# Point mutations in a minibinder against ribonuclease Z

The target was ribonuclease Z from Bacillota, possibly a single domain of it.

Target sequence: MEVILTLENRNGMLFNHRRLSRDRRVCEKILDYSNEKELWMNAYSRKLFTDLTDINSIQVDEEFLDKSQSICFVENQDITPYLPKIDTLVLFQWNRDYPADFFFTVDLSQWNLISTEDFEGTSHEKITMEVYKKDL

Starting binder sequence: DDDIQALASFIANKPNERARAQAAYGIFDMLFNDTDNISEVIKELKKVLRALKKKLSASALRAVRKAFAEALGVSEEEFEEMLEEVREEDEN

A model of the two together, with the target as the first chain:
Amino acid sequence: MEVILTLENRNGMLFNHRRLSRDRRVCEKILDYSNEKELWMNAYSRKLFTDLTDINSIQVDEEFLDKSQSICFVENQDITPYLPKIDTLVLFQWNRDYPADFFFTVDLSQWNLISTEDFEGTSHEKITMEVYKKDL
Amino acid sequence: DDDIQALASFIANKPNERARAQAAYGIFDMLFNDTDNISEVIKELKKVLRALKKKLSASALRAVRKAFAEALGVSEEEFEEMLEEVREEDEN
């Protein structure tokens, strides 16, 4: 299973149950990354894609981390319980400081960075897409 | 309430004026992304500004207020009018 996350400079994910930011270019990159594979998320995250794709192209389920074998876009859950089935982490770095009270805590020293790409967002000067594969 | 103090501390703990302005832009961006209701965003910003009054000098507080106005795309005067409108509603 692959997991996609968006992180601020201290690996923050949320503040008071709210996403820290959004960017249309990130949503487009997520859709391009998923390609013909199933992309799973909850209803909160699905709203980011309303104007970008058909409603049926995304698998919406509140238990998506339990059910998916494919690609999950995760904004508001701790992925730590699911690490045994995760082989790929895709991290979008906002390259900004946001207030946060919920953090990505996975120890990446056990993971291999296999790809990095900087790109300009619609409201962010530079966003960095990083792809990590689990170390054998 | 604890959330408002956390947002205020995030701004107030920045090392300089530019960093506080960037923190203010980030807070606005975060709040605006979660609602279509600009009045609710202004209510939250008002609470943050009230908390900041206890943490910052008057000149530093004015600079944060200016950063919020810039993020909204309005003048400082227009932002003050928005804050006054929301203050009346908050007191009910």

All structures and all changes in binding described here were predicted by computation, and none was checked by experiment.

## p.Tyr25Arg

Tyr25, in helix 2 of the binder, had no persistent contact with the target. With arginine there, the candidate ranked level with the starting design, which remained the reference. Arg25 also found no steady partner. Binder Asp29 exchanged a hydrogen bond to target Ser21 for a salt bridge to Arg96, with no evident net benefit.

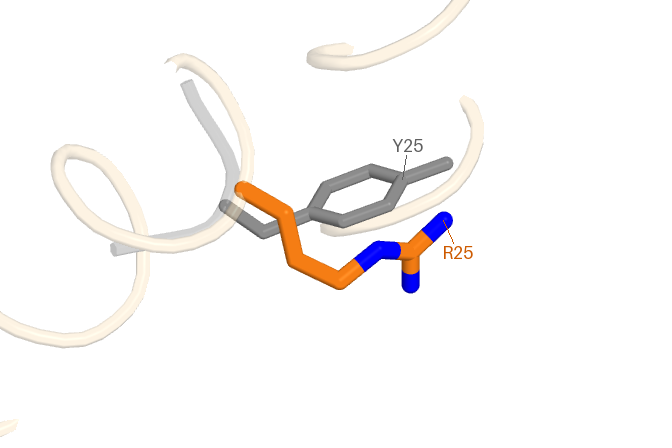
The p.Tyr25Arg site, with the old side chain in gray and the new in orange; target residues, blue in these close-ups, are too distant to be drawn. Throughout, dashed lines are the polar contacts of just the one model drawn; the discussion ignores those that don't recur across predictions.

## p.Met30Phe

Binder Met30, in helix 2, lay against target Phe15, Leu20 and Pro99. The modelled interface improved greatly with phenylalanine, and this candidate became the reference. Phe30 kept those partners and also reached target Arg18 and Arg19. A broad, rigid ring probably filled this largely hydrophobic site better than the flexible methionine.

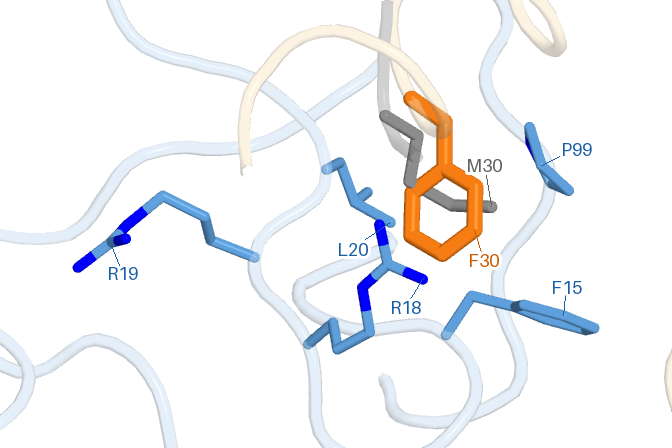
The p.Met30Phe mutation with target Phe15, Arg18, Arg19, Leu20 and Pro99.

## p.Asn33Ala

In helix 2, binder Asn33 hydrogen-bonded to the backbone of target Leu20 and touched Ser21 and Arg22. Shortening it to alanine left the ranking essentially unchanged, and the reference was kept. Ala33 lost the Leu20 bond but rested against target Arg19 and Ser21 and preserved a backbone hydrogen bond to Arg22. The side-chain amide therefore appeared dispensable.

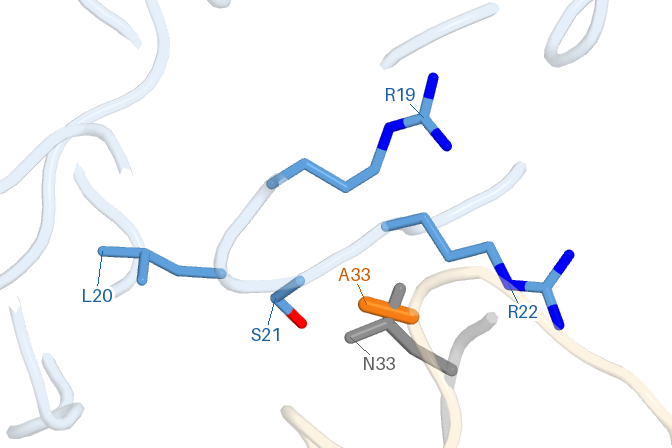
The p.Asn33Ala mutation beside target Arg19, Leu20, Ser21 and Arg22.

## p.Asp3Met

Binder Asp3, in helix 1, contacted target Phe15 and Asn16 and hydrogen-bonded to the latter. The calculation disfavored methionine, so the mutation was dropped. Met3 still touched both residues but lacked the hydrogen bond, and binder Phe30 lost contact with target Arg19 and Pro99. The position seemed to need a polar group for Asn16.

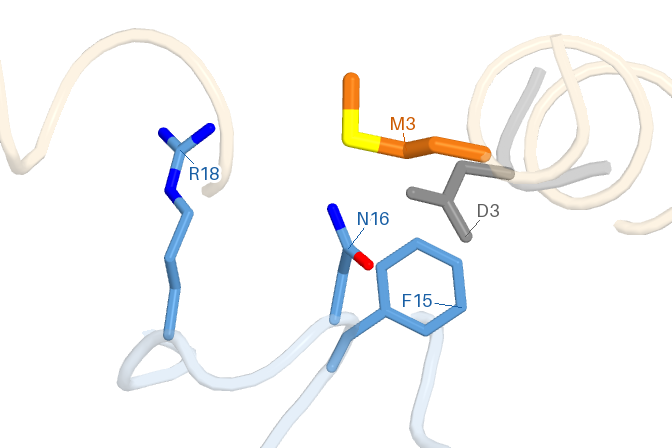
The p.Asp3Met mutation near target Phe15, Asn16 and Arg18.

## p.Phe10Trp

Phe10, in binder helix 1, sat against the target loop of Asp97, Tyr98 and Pro99. Predicted affinity fell with tryptophan, and the reference stood. Trp10 met the same residues, but binder Ile27 lost target Pro99, Asp29 lost Ser21 and Phe30 lost Arg19. The larger ring may have disturbed the seating of helix 2.

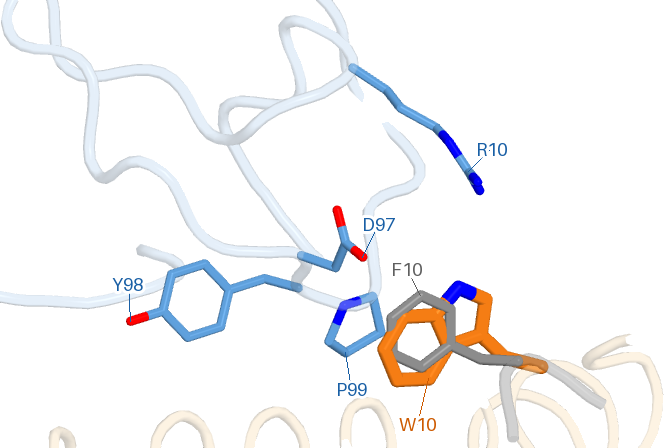
The p.Phe10Trp mutation with target Arg10, Asp97, Tyr98 and Pro99.

## p.Gly26Ser

Binder Gly26, in helix 2, only grazed target Asp97, Tyr98 and Pro99. The serine candidate ranked higher and replaced the reference. Ser26 formed a hydrogen bond to the backbone of target Asp97 and nestled against Tyr98, while binder Leu31 gained a backbone hydrogen bond to target Arg18. Serine was probably small enough to fit the gap while satisfying a backbone polar group, and it may also have steadied the helix relative to glycine.

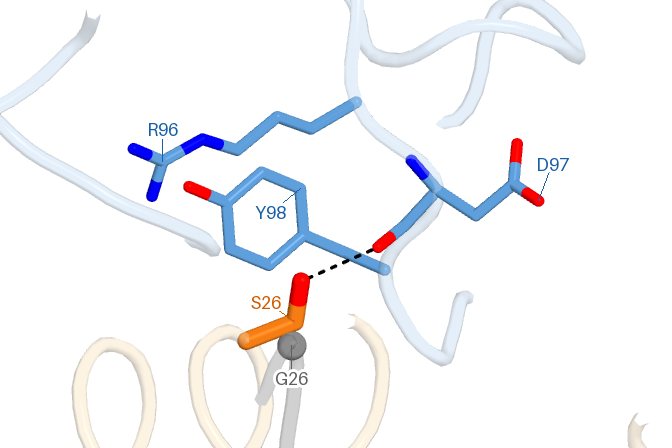
The p.Gly26Ser mutation facing target Arg96, Asp97 and Tyr98.

## p.Leu31Asn

The only target contact of binder Leu31, in helix 2, was that backbone hydrogen bond to Arg18. On mutation to asparagine the modelled interface deteriorated sharply, and leucine was retained. Asn31 scarcely reached target Arg18, although binder Asp34 gained a salt bridge to it. These contacts did not explain so large a decline. Leucine may have supported the binder's own fold, since asparagine is poorer at both hydrophobic packing and helix formation.

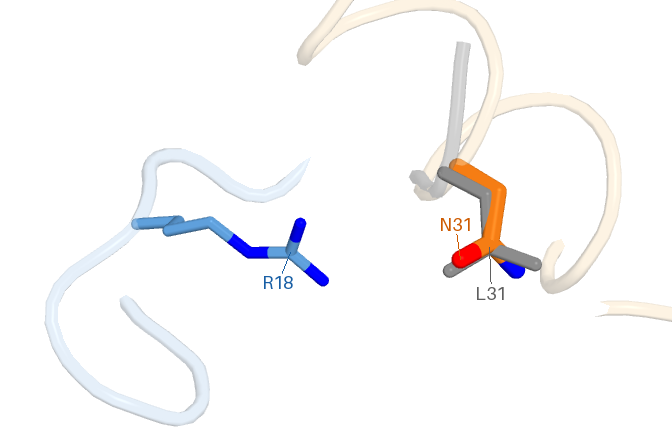
The p.Leu31Asn mutation next to target Arg18.

## p.Lys14Phe

Lys14, in the binder loop after helix 1, formed a salt bridge with target Asp97. Phenylalanine was favored by the calculation and was carried into the reference. Phe14 gave up the charge pairing and lay against Asp97 instead. An exposed salt bridge is often worth little in water, so covering this part of the target loop with a ring may have contributed more.

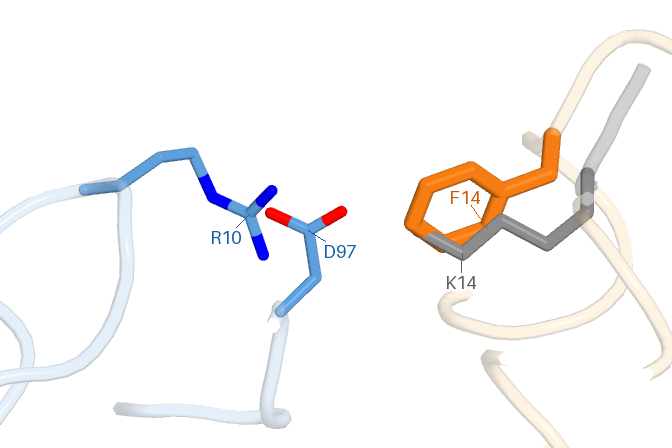
The p.Lys14Phe mutation with target Arg10 and Asp97.

## p.Tyr25Arg/p.Asn33Ala/p.Asp34Gln

This candidate combined mutations in binder helix 2. Tyr25 had no stable partner, Asn33 engaged target Leu20 and Arg22, and Asp34 made only glancing contact with target Arg18 and Arg19. Predicted affinity rose, and all three mutations entered the reference.

Arg25 hydrogen-bonded to the backbone of target Ser123, despite lying near the like-charged Arg96. Ala33 fitted against target Arg19, Ser21 and Arg22, while Gln34 lay along Arg18 and bonded to the Arg19 backbone. Salt bridges also appeared from binder Asp3 to target Arg18 and from binder Asp29 to target Arg96. The first two mutations had been neutral singly in earlier backgrounds, but p.Asp34Gln was never tested alone, so the gain could not be assigned to any one of them.

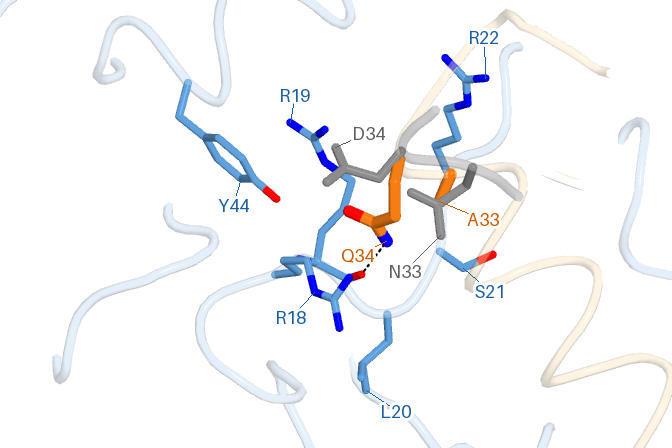
The p.Asn33Ala and p.Asp34Gln mutations with target Arg18, Arg19, Leu20, Ser21, Arg22 and Tyr44.

## p.Phe30Glu

In the reference, binder Phe30 was surrounded by target Phe15, Arg18, Arg19, Leu20 and Tyr98. The glutamate candidate ranked far lower and was discarded. No reliable bound arrangement was predicted, so its contacts could not be read. Placing a charge among hydrophobic residues was probably costly, even with arginines nearby.

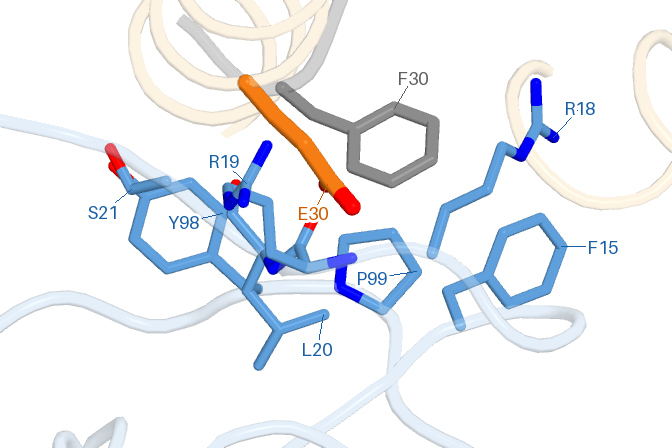
The p.Phe30Glu variant overlaid on the reference pose, with target Phe15, Arg18 to Ser21, Tyr98 and Pro99.

## p.Asp29Glu

Binder Asp29, in helix 2, paired with target Arg96 and touched Tyr98. The calculation showed no clear preference for glutamate, and aspartate stayed. Glu29 kept the Tyr98 contact but traded the salt bridge for a hydrogen bond to target Ser123, which binder Arg25 no longer bonded. The polar interactions seemed to rearrange at little net cost.

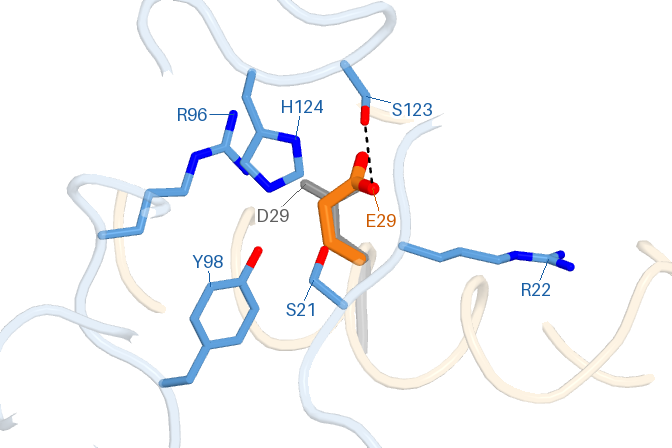
The p.Asp29Glu mutation among target Ser21, Arg22, Arg96, Tyr98, Ser123 and His124.

## p.Phe30Asp

Aspartate was next substituted for the binder ring that spanned target Phe15, Arg18, Arg19, Leu20 and Tyr98. Predicted affinity fell steeply, and Phe30 was kept. As with glutamate, the binder could not be placed on the target with confidence. The shorter acid presumably carried a similar penalty for burying charge while filling even less of the site.

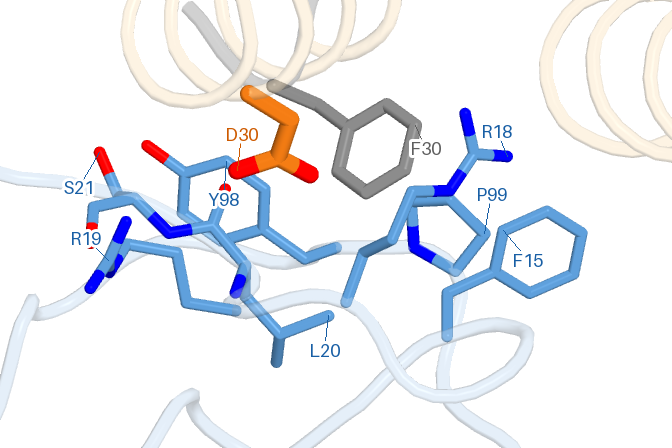
The p.Phe30Asp variant superimposed on the reference pose, with target Phe15, Arg18 to Ser21, Tyr98 and Pro99.

## p.Asp3Glu

By this stage binder Asp3 touched target Phe15, hydrogen-bonded to Asn16 and formed a salt bridge with Arg18. Glutamate ranked about equally, leaving the reference unchanged. Glu3 preserved the Phe15 contact and both polar interactions. Together with the methionine result, this suggested that the carboxylate mattered more than side-chain length.

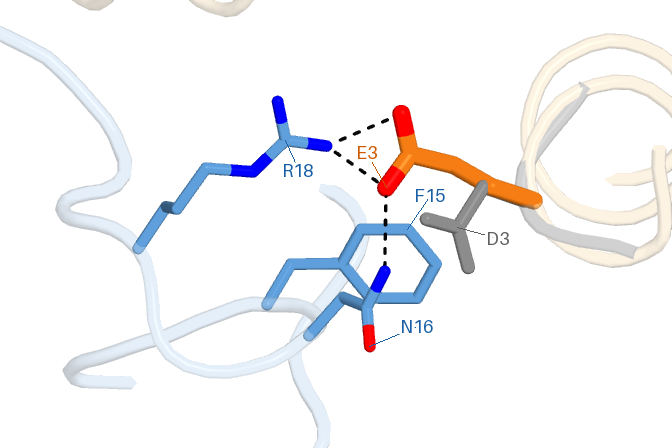
The p.Asp3Glu mutation with target Phe15, Asn16 and Arg18.

## p.Phe10Leu

Binder Phe10 still covered target Asp97, Tyr98 and Pro99. Leucine was strongly disfavored by the calculation and was not adopted. Leu10 reached only Pro99, while binder Phe14 lost target Asp97 and Phe30 lost Arg19. Because tryptophan had also ranked lower, the site appeared to select for the size and flat shape of phenylalanine, beyond simple hydrophobicity.

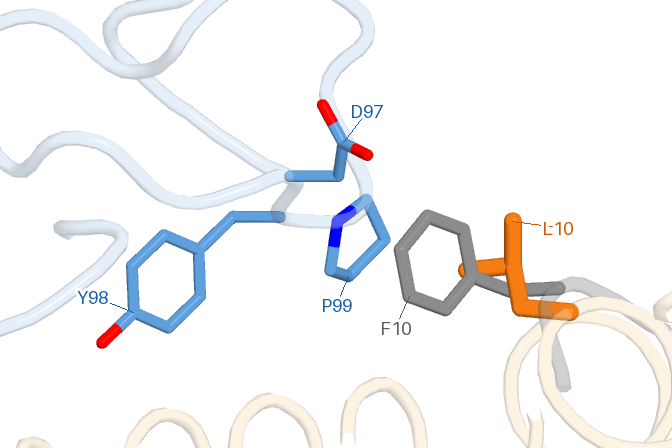
The p.Phe10Leu mutation against target Asp97, Tyr98 and Pro99.

## p.Phe30Trp

Tryptophan replaced binder Phe30 in its site among target Phe15, Arg18, Arg19, Leu20 and Tyr98. The modelled interface deteriorated, and the reference was retained. Trp30 kept most of the packing and hydrogen-bonded to the backbone of target Arg19. The contacts gave no clear cause, though the fused ring may have been too bulky to sit comfortably.

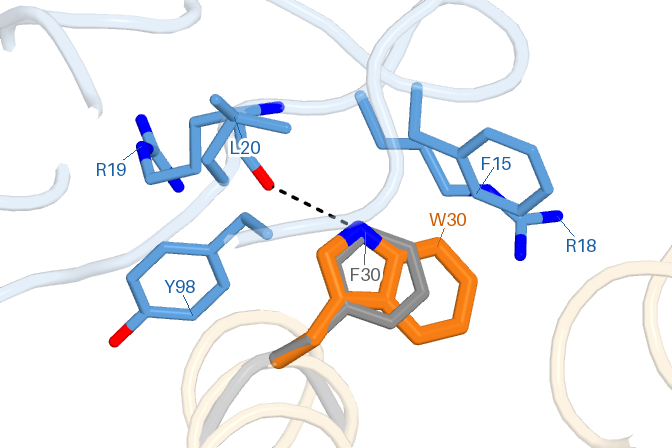
The p.Phe30Trp mutation with target Phe15, Arg18, Arg19, Leu20 and Tyr98.

## p.Phe30Tyr

This mutation added a hydroxyl to binder Phe30, whose neighbors included target Phe15, Arg18 and Leu20. Predicted affinity held roughly steady, so phenylalanine remained. Tyr30 hydrogen-bonded to the backbone of target Phe15 and kept the ring's contacts except Arg18. Binder Asp3, however, lost its contact with Phe15 and its salt bridge to Arg18, which may have offset the new bond.

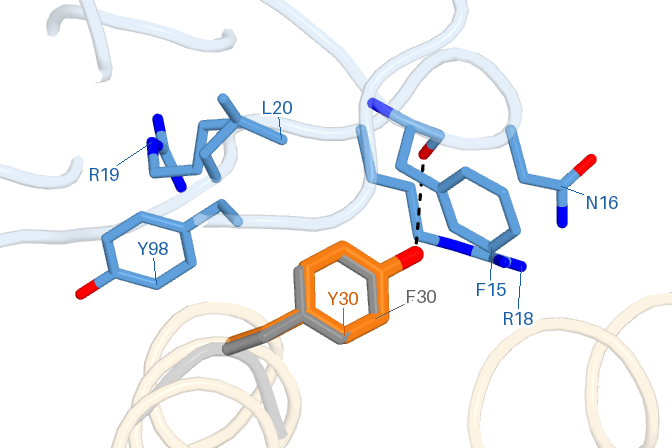
The p.Phe30Tyr mutation with target Phe15, Asn16, Arg18, Arg19, Leu20 and Tyr98.

## p.Phe10Val/p.Arg25Asp/p.Phe30Trp

These mutations altered binder Phe10, which lay on target Asp97 to Pro99; Arg25, which bonded to target Ser123 near Arg96; and Phe30, in the site lined by target Phe15 and Leu20. The candidate ranked far below the reference and was rejected. The prediction yielded no dependable binding geometry. Tryptophan at position 30 and a smaller residue at position 10 had each been disfavored before, but the individual contributions here, including that of Asp25, could not be separated.

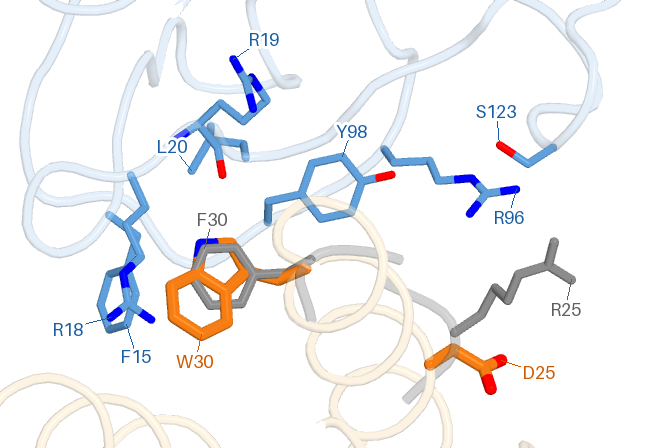
The p.Phe30Trp and p.Arg25Asp mutations with target Phe15, Arg18, Arg19, Leu20, Arg96, Tyr98 and Ser123.

## The highest-ranked design

The best design overall carried p.Lys14Phe/p.Tyr25Arg/p.Gly26Ser/p.Met30Phe/p.Asn33Ala/p.Asp34Gln. It ranked far higher than the starting design, and its interface was predicted with confidence.

Final binder sequence: DDDIQALASFIANFPNERARAQAARSIFDFLFAQTDNISEVIKELKKVLRALKKKLSASALRAVRKAFAEALGVSEEEFEEMLEEVREEDEN

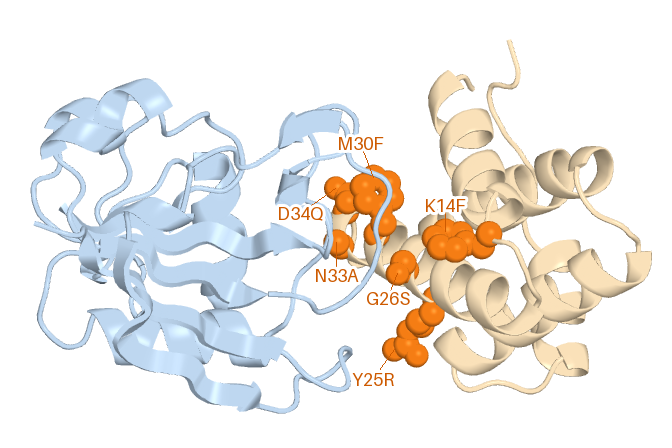
The final complex, with the target in pale blue, the binder in pale orange and the side chains that differ from the start as orange spheres.

## What the predictions favored at this target

The modelled interface rested on two aromatic binder positions. Position 30, against target Phe15, Arg18 to Leu20 and Tyr98, favored phenylalanine or tyrosine. Position 10, against target Asp97 to Pro99, favored phenylalanine over both the larger and the smaller residue tested singly.

Around these anchors, the predictions favored serine at binder position 26 to bond with the target Asp97 backbone, phenylalanine over lysine at 14, and either acid at 3 facing target Asn16 and Arg18. Position 29 accepted either acid as well. Arg25, Ala33 and Gln34 were favored as a set.

The calculations argued against acids at binder position 30, and against tryptophan at 10 or 30. They also disfavored leucine at 10, methionine at 3, and asparagine in place of Leu31, even though that leucine met the target only through its backbone.